Substitutions in a nanobody against a TfoX N-terminal domain-containing protein

The target is a TfoX N-terminal domain-containing protein from Rhodobacterales: MPHNPDMAKQMRQDLGDLEGLTEQKMFGGLCYLHHGNMIGGVGPKGALYRTGKGALARALTLPGTTQMEMGGRKMGGFARLSNDAFADETTRLALTRMALDFVTTLPPKAPRS

The starting nanobody, numbered sequentially along its chain: QVQLQESGGGLVQPGGSLRLSCAASGFSDSTAITGWFRQAPGKEREFVAASDWLWGTINYADSVKGRFTISTDNAKNTVYLQMNSLNSGDTAVYYCAAAEVDSLSPNFLKAVDYWGQGTQVTVSS

Modelled complex:
């Protein structure tokens, strides 16, 4: 299933002029990466933000956010924002800040060819 | 460390069914994609199915769509592949696979970080 291209464009705009920003498509979703570390992305069911474990509890207080789960196993460090809640600029930008604050502390990864 | 071990392969008649299991351990917070590949003799390993927890989606190769179903049982840390309506083209070694969120690639085969040892499925009359 393809992601919503308007949401992907909005997420790209929210990220601004970030050094080392790349994008990668996989399974119909689109991810944004900072020097090879995933920041977040857009899929058919909403947006995903890599807040890190330290910010996750704060992220989950925001309306329309849920923790990413893998078949009932809660995945630490990721917050999902529903398609409907993605329209709320305040929530979207708060999650973007949390993700940028976390991911820019990570060491760069070698790109996959 | 991620470890994947497949089981459930065997010999089956055309039109039959088989269920593969993959016992998984050592997943990190960034291990978000699990799936199945297969490889017939003399051919490249090819994608079969994936469960993508990043996007909350399930993806199938066109050749198996409608016949195969991927599922998980988190209480047992097990990934399953239910294979129905099998035909001779499904004969292959089947591999369980897992990928990290940072290992993205347009070619999912290149994105796989962890492989199981494989289990043989043979469809013959």

All structures and binding changes here are computed predictions rather than measurements.

Q: The binder's G56, in CDR2, hydrogen-bonds through its backbone to target K45, and L104, in CDR3, rests on target Q24, M26 and C31. What does G56→D/L104→V do?

A: Predicted binding is about the same, so the starting design remains the baseline. D56 adds a salt bridge to K45 and V104 also reaches target L33 and M38, but packing lost elsewhere may offset these gains.

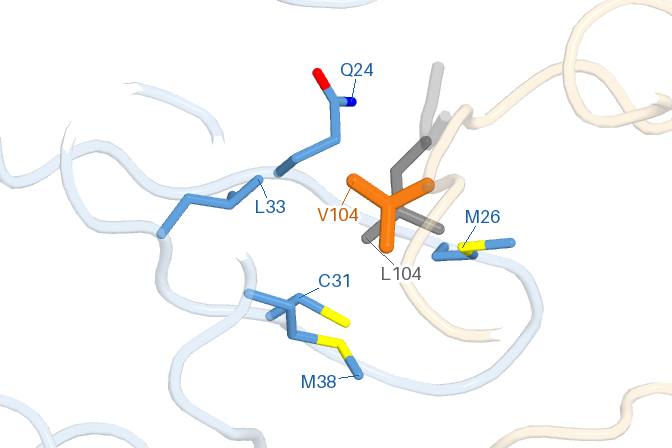
L104→V beside target Q24, M26, C31, L33 and M38, with the old side chain gray, the new one orange and the target blue. These views use one predicted model apiece and draw its polar contacts as dashes; the text counts only contacts that most of the models share.

Q: In CDR3, S103 hydrogen-bonds to target R112. How does S103→D compare?

A: The mutant scores level with the baseline and is not kept. D103 forms a salt bridge with R112, which perhaps does little more than replace the hydrogen bond.

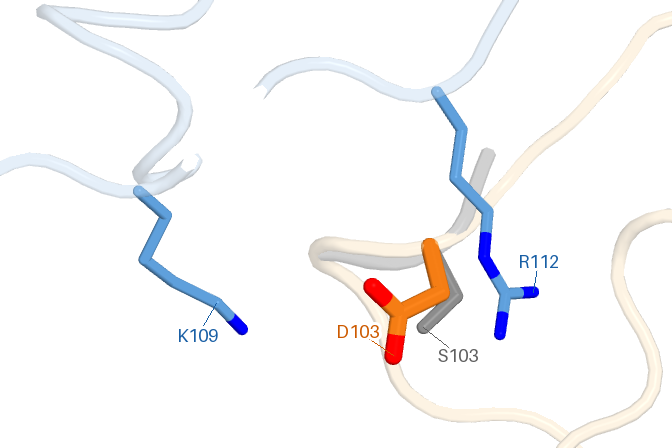
S103→D with target K109 and R112.

Q: D29, in CDR1, makes a salt bridge with target K53 and a hydrogen bond to the backbone of target G76. What follows from D29→Y?

A: The modelled interface deteriorates. Y29 lies against target K53 and G76 through F78 but makes neither polar bond, suggesting that aromatic packing cannot replace them.

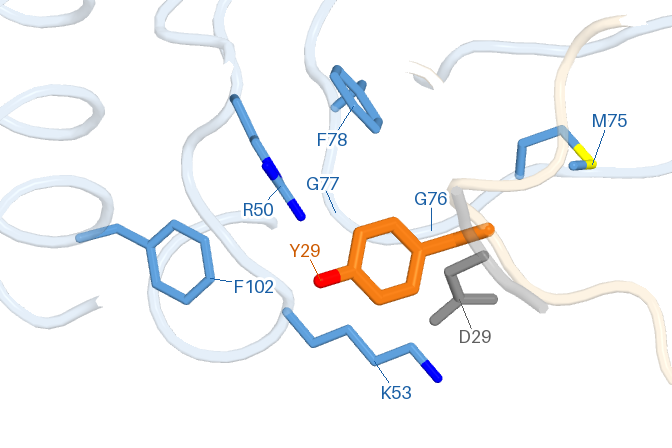
D29→Y near target K53, G76, G77 and F78.

Q: CDR2's W55 hydrogen-bonds to the backbone of target M26 and packs against target G29 to C31 and G41 to G43. What happens with W55→F and L104→V, the latter again replacing the leucine on target M26 and C31?

A: This mutant is expected to be a weaker binder. F55 lacks the indole NH for the hydrogen bond and leaves target L30, C31 and G41, while V104 loses C31. The smaller ring is the likelier cause, since L104→V was tolerated earlier, though neither is tested alone.

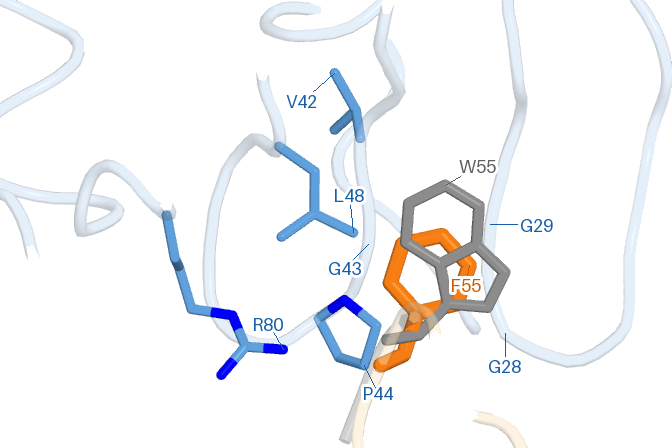
W55→F among target G28, G29, V42, G43 and P44.

Q: S105, in CDR3, only grazes target Q24, K25 and M26. Does S105→G matter?

A: It is predicted to destabilize the complex. The neighbouring binder residue L104 loses its packing on target Q24 and C31, so glycine may loosen the loop.

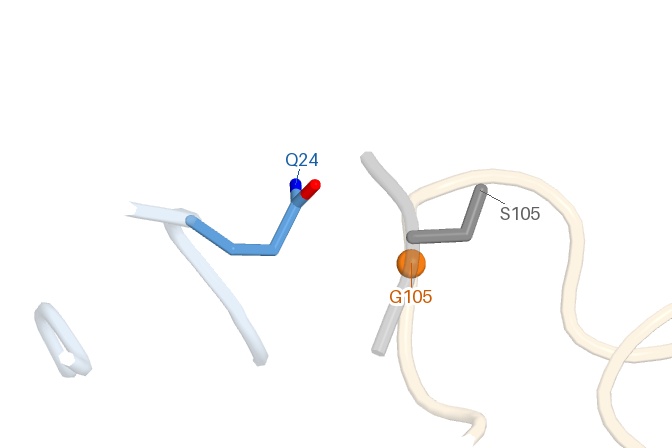
S105→G beside target Q24.

Q: CDR3's D102 forms salt bridges with target R50 and K109, hydrogen-bonds to the backbone of target M38 and touches target N37. How does D102→S fare?

A: Predicted binding is weaker. S102 retains only a hydrogen bond to K109, and the site probably needs a carboxylate to pair with its positive charges.

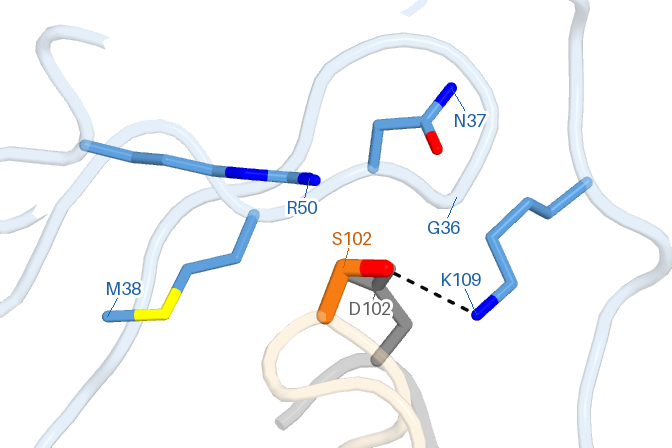
D102→S with target N37, M38, R50 and K109.

Q: In CDR2, T57 sits against target P44 and N59 against target F27. What is the effect of T57→M/N59→L?

A: The mutant scores below the baseline. Both hydrophobic replacements keep the same partners, and the binder's own F27 leaves target M70. These contacts offer no clear explanation.

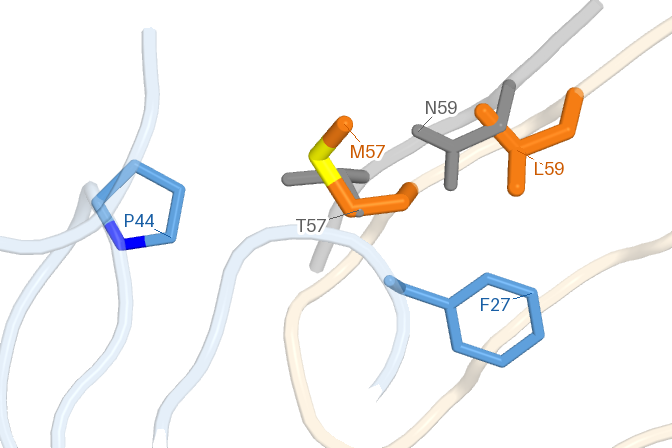
T57→M/N59→L beside target F27 and P44.

Q: CDR2's L54 packs against target M38 and L48 and bonds through its backbone to target R80, while S105 skims target Q24 to M26. What does L54→I/S105→H do?

A: The modelled interface improves, and this mutant becomes the baseline. I54 keeps the R80 bond but loses the packing, H105 remains peripheral, and the backbone of binder S28 gains a hydrogen bond to target R73. The loops may settle differently, but neither substitution can be credited alone.

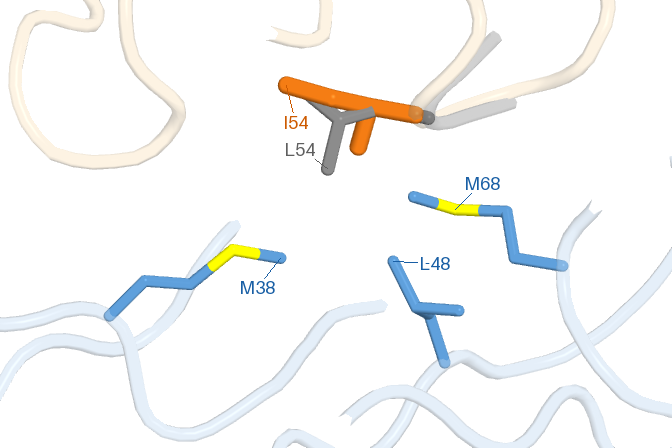
L54→I near target M38, L48 and M68.

Q: CDR1's S30 barely reaches target R50 and F78, G56 bonds to target K45, and N59 touches target F27. How does S30→L/G56→N/N59→K compare?

A: Predicted binding hardly changes, and the baseline stands. L30 packs onto F78, N56 loses the K45 bond, and K59 stays on F27. The gain and the loss may cancel.

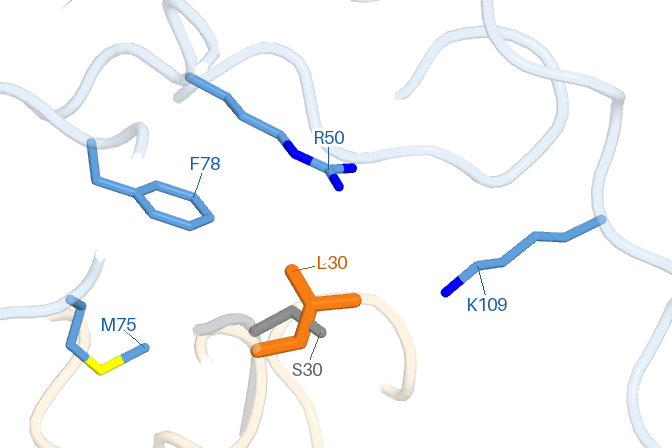
S30→L near target R50, M75 and F78.

Q: D29 pairs with target K53, G56 bonds to target K45, and CDR3's V101 packs against target M38 and F78. What comes of D29→Q/G56→Y/V101→Q?

A: A weaker binder is expected. Q29 reduces the salt bridge to a hydrogen bond, and Q101 loses M38. Y56 trades its K45 bond for packing on target K45 and R80 and a bond to the backbone of target E69. The lost charge at 29 plausibly contributes, as with tyrosine there.

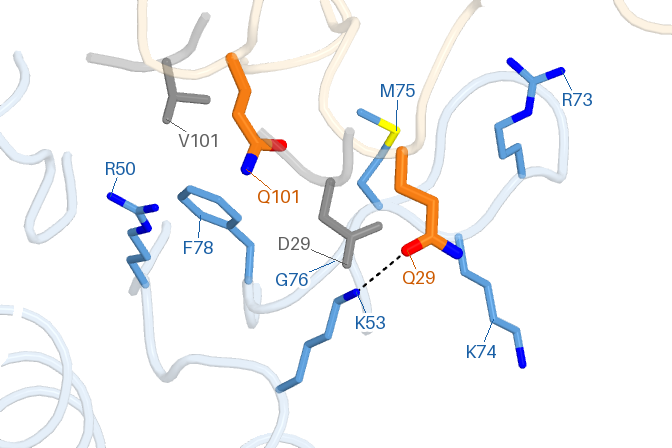
D29→Q/V101→Q with target R50, K53, G76 and F78.

Q: The binder's F27, in CDR1, now lies on target R73, T57 grazes target P44, and CDR3's A111 packs on target M26. What about F27→I/T57→I/A111→T?

A: The modelled interface deteriorates sharply. I27 stays on R73 and I57 packs on P44, but T111 hardly touches M26. The backbone bonds from binder W53 to target R80 and from binder G56 to target K45 also vanish, suggesting a shifted CDR2 that cannot be traced to one substitution.

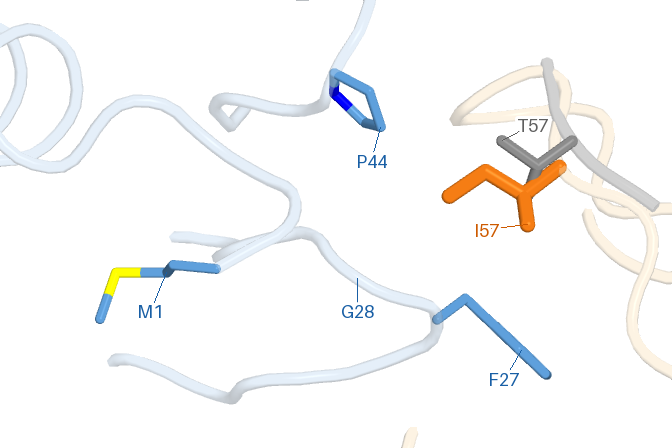
T57→I near target F27, G28 and P44.

Q: In CDR1, the backbone of S28 bonds to target R73, and T31 brushes target M70, R73 and M75. S103 bonds to target R112. How does S28→D/T31→V/S103→Y fare?

A: It scores below the baseline. D28 and V31 both make backbone bonds to R73, whereas Y103 merely packs against R112. Losing that polar interaction may be the cost, though it is not isolated.

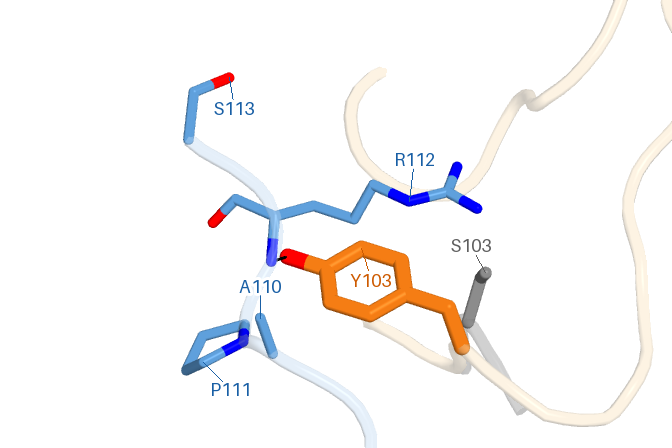
S103→Y beside target P111, R112 and S113.

Q: With T57 at the edge of target P44 and S103 bonded to target R112, what does T57→L/S103→T do?

A: Predicted binding weakens. L57 packs on P44, and T103 touches R112 without a hydrogen bond, despite its hydroxyl. Either could be responsible, as every mutant with a larger hydrophobic residue at 57 has also scored lower.

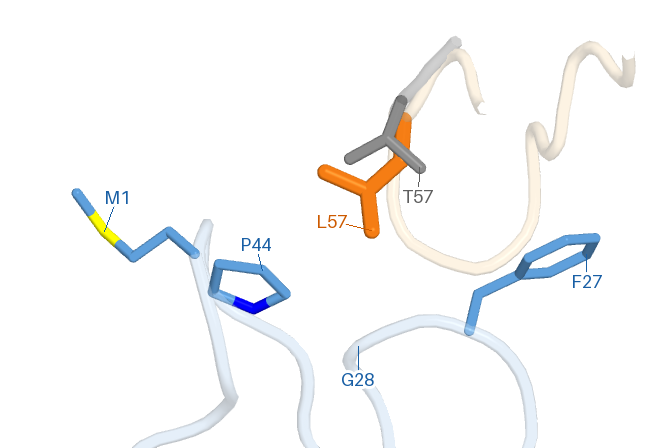
T57→L near target F27, G28 and P44.

Q: CDR3's P106 packs against target Q24. What is the effect of P106→A?

A: The modelled interface is about as good as before, and the baseline is retained. A106 only skims target Q24 and K25, so the proline's packing appears dispensable.

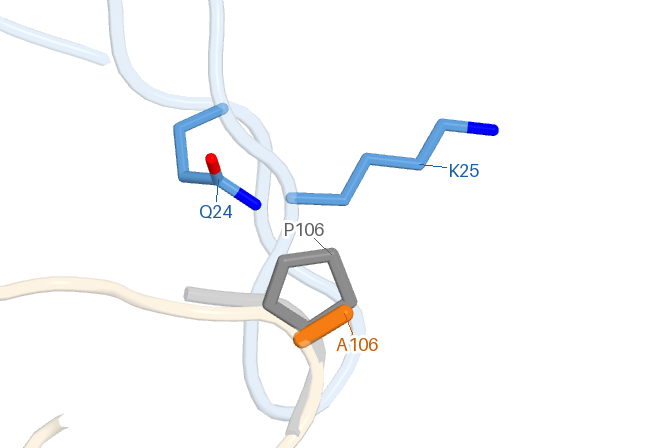
P106→A beside target Q24 and K25.

Q: CDR2's D52 lies against the ring of target F27. What happens with D52→A?

A: The substitution is predicted to stabilize the complex and joins the baseline. A52 still packs on that ring, probably sparing the cost of burying a carboxylate against a nonpolar surface. CDR1 also adjusts, with binder D29 gaining a salt bridge to target R73 and binder T31 packing on target M70.

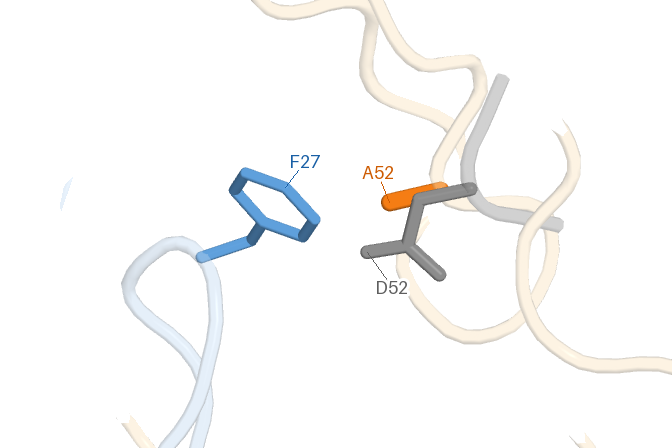
D52→A against target F27.

Q: S30 lightly touches target R50, M75 and F78, G56 bonds to target K45, and P106 rests on target Q24. How does S30→L/G56→D/P106→S compare?

A: Predicted binding is stronger, making this the new baseline. L30 packs on F78, and D56 adds a salt bridge to K45 while keeping the backbone bond. S106, which has the amide NH that proline lacks, forms a backbone-to-backbone hydrogen bond with target K25. All are plausible contributors, but S30→L and G56→D each appeared earlier in mutants with no net gain, so the credit stays with the combination.

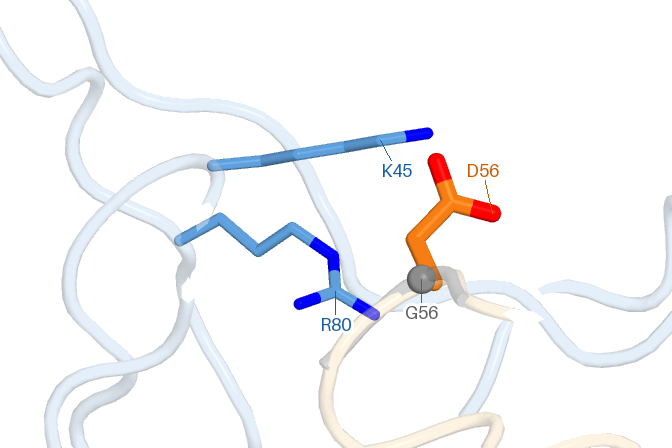
G56→D with target K45 and R80.

Q: D29 now pairs with target K53 and R73 and bonds to target G76, S103 bonds to target R112, and L104 packs on target M26 and C31. What does D29→E/S103→K/L104→F do?

A: The mutant is predicted to destabilize the complex. E29 keeps the charge yet loses the salt bridges, suggesting that length matters too. K103 puts a positive charge beside R112, and F104 only brushes target Q24. Any of these could contribute.

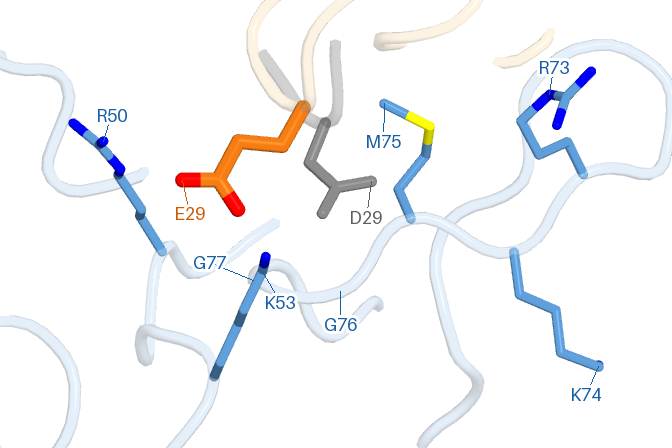
D29→E near target K53, R73, M75 and G76.

Q: W55 bonds to the backbone of target M26 and spreads across target F27, G29 to C31 and G41 to P44. What follows from W55→N?

A: A far weaker binder is expected. N55 hydrogen-bonds to the backbone of target F27 but loses the packing, and binder W53 lets go of target G71 and R80. The large indole apparently anchors CDR2 on this glycine-rich surface.

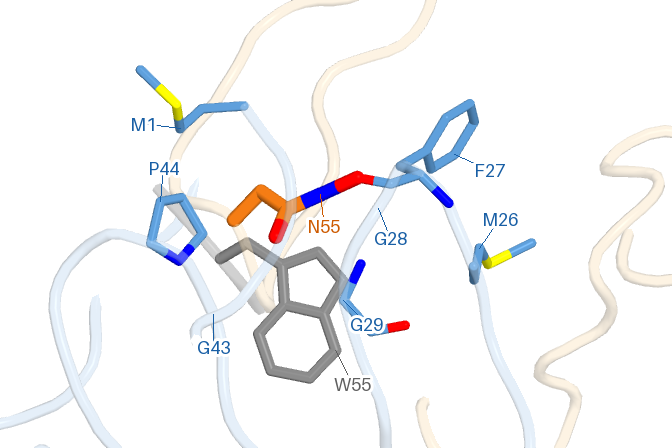
W55→N near target M26, F27, G29, G43 and P44.

The best design carries S30→L/D52→A/L54→I/G56→D/S105→H/P106→S and scores far above the start, with a confidently predicted interface: QVQLQESGGGLVQPGGSLRLSCAASGFSDLTAITGWFRQAPGKEREFVAASAWIWDTINYADSVKGRFTISTDNAKNTVYLQMNSLNSGDTAVYYCAAAEVDSLHSNFLKAVDYWGQGTQVTVSS

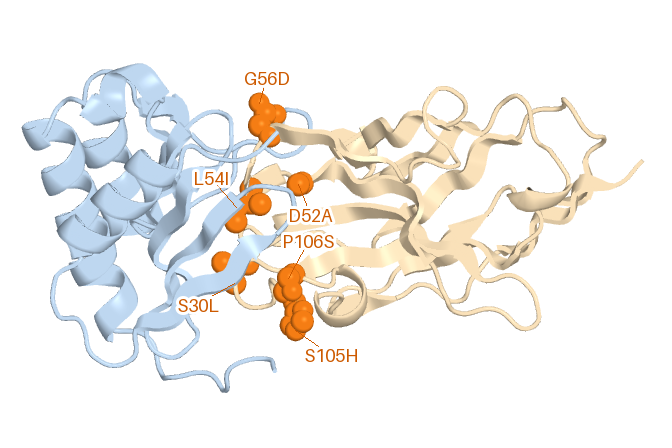
The final complex, with the target pale blue, the binder pale orange and the side chains that differ from the start as orange spheres.

The predictions favor a hydrophobic core flanked by acidic residues that meet the target's lysines and arginines. The core relies on tryptophan at binder position 55, and prefers alanine to aspartate at 52, against target F27. Aspartate suits 29, facing target K53 and R73, and 102, facing target R50 and K109. Serine or aspartate serves at 103, beside target R112, and leucine or valine at 104, on target M26. I54 with H105, and L30 with D56 and S106, are favored as groups.

The predictions argue against shrinking W55, removing the charge at 102, or placing glycine at 105 or tyrosine at 29. Less certainly, because they come only in combination, they also disfavor glutamine or glutamate at 29, larger hydrophobic residues at 57, and tyrosine, threonine or lysine at 103.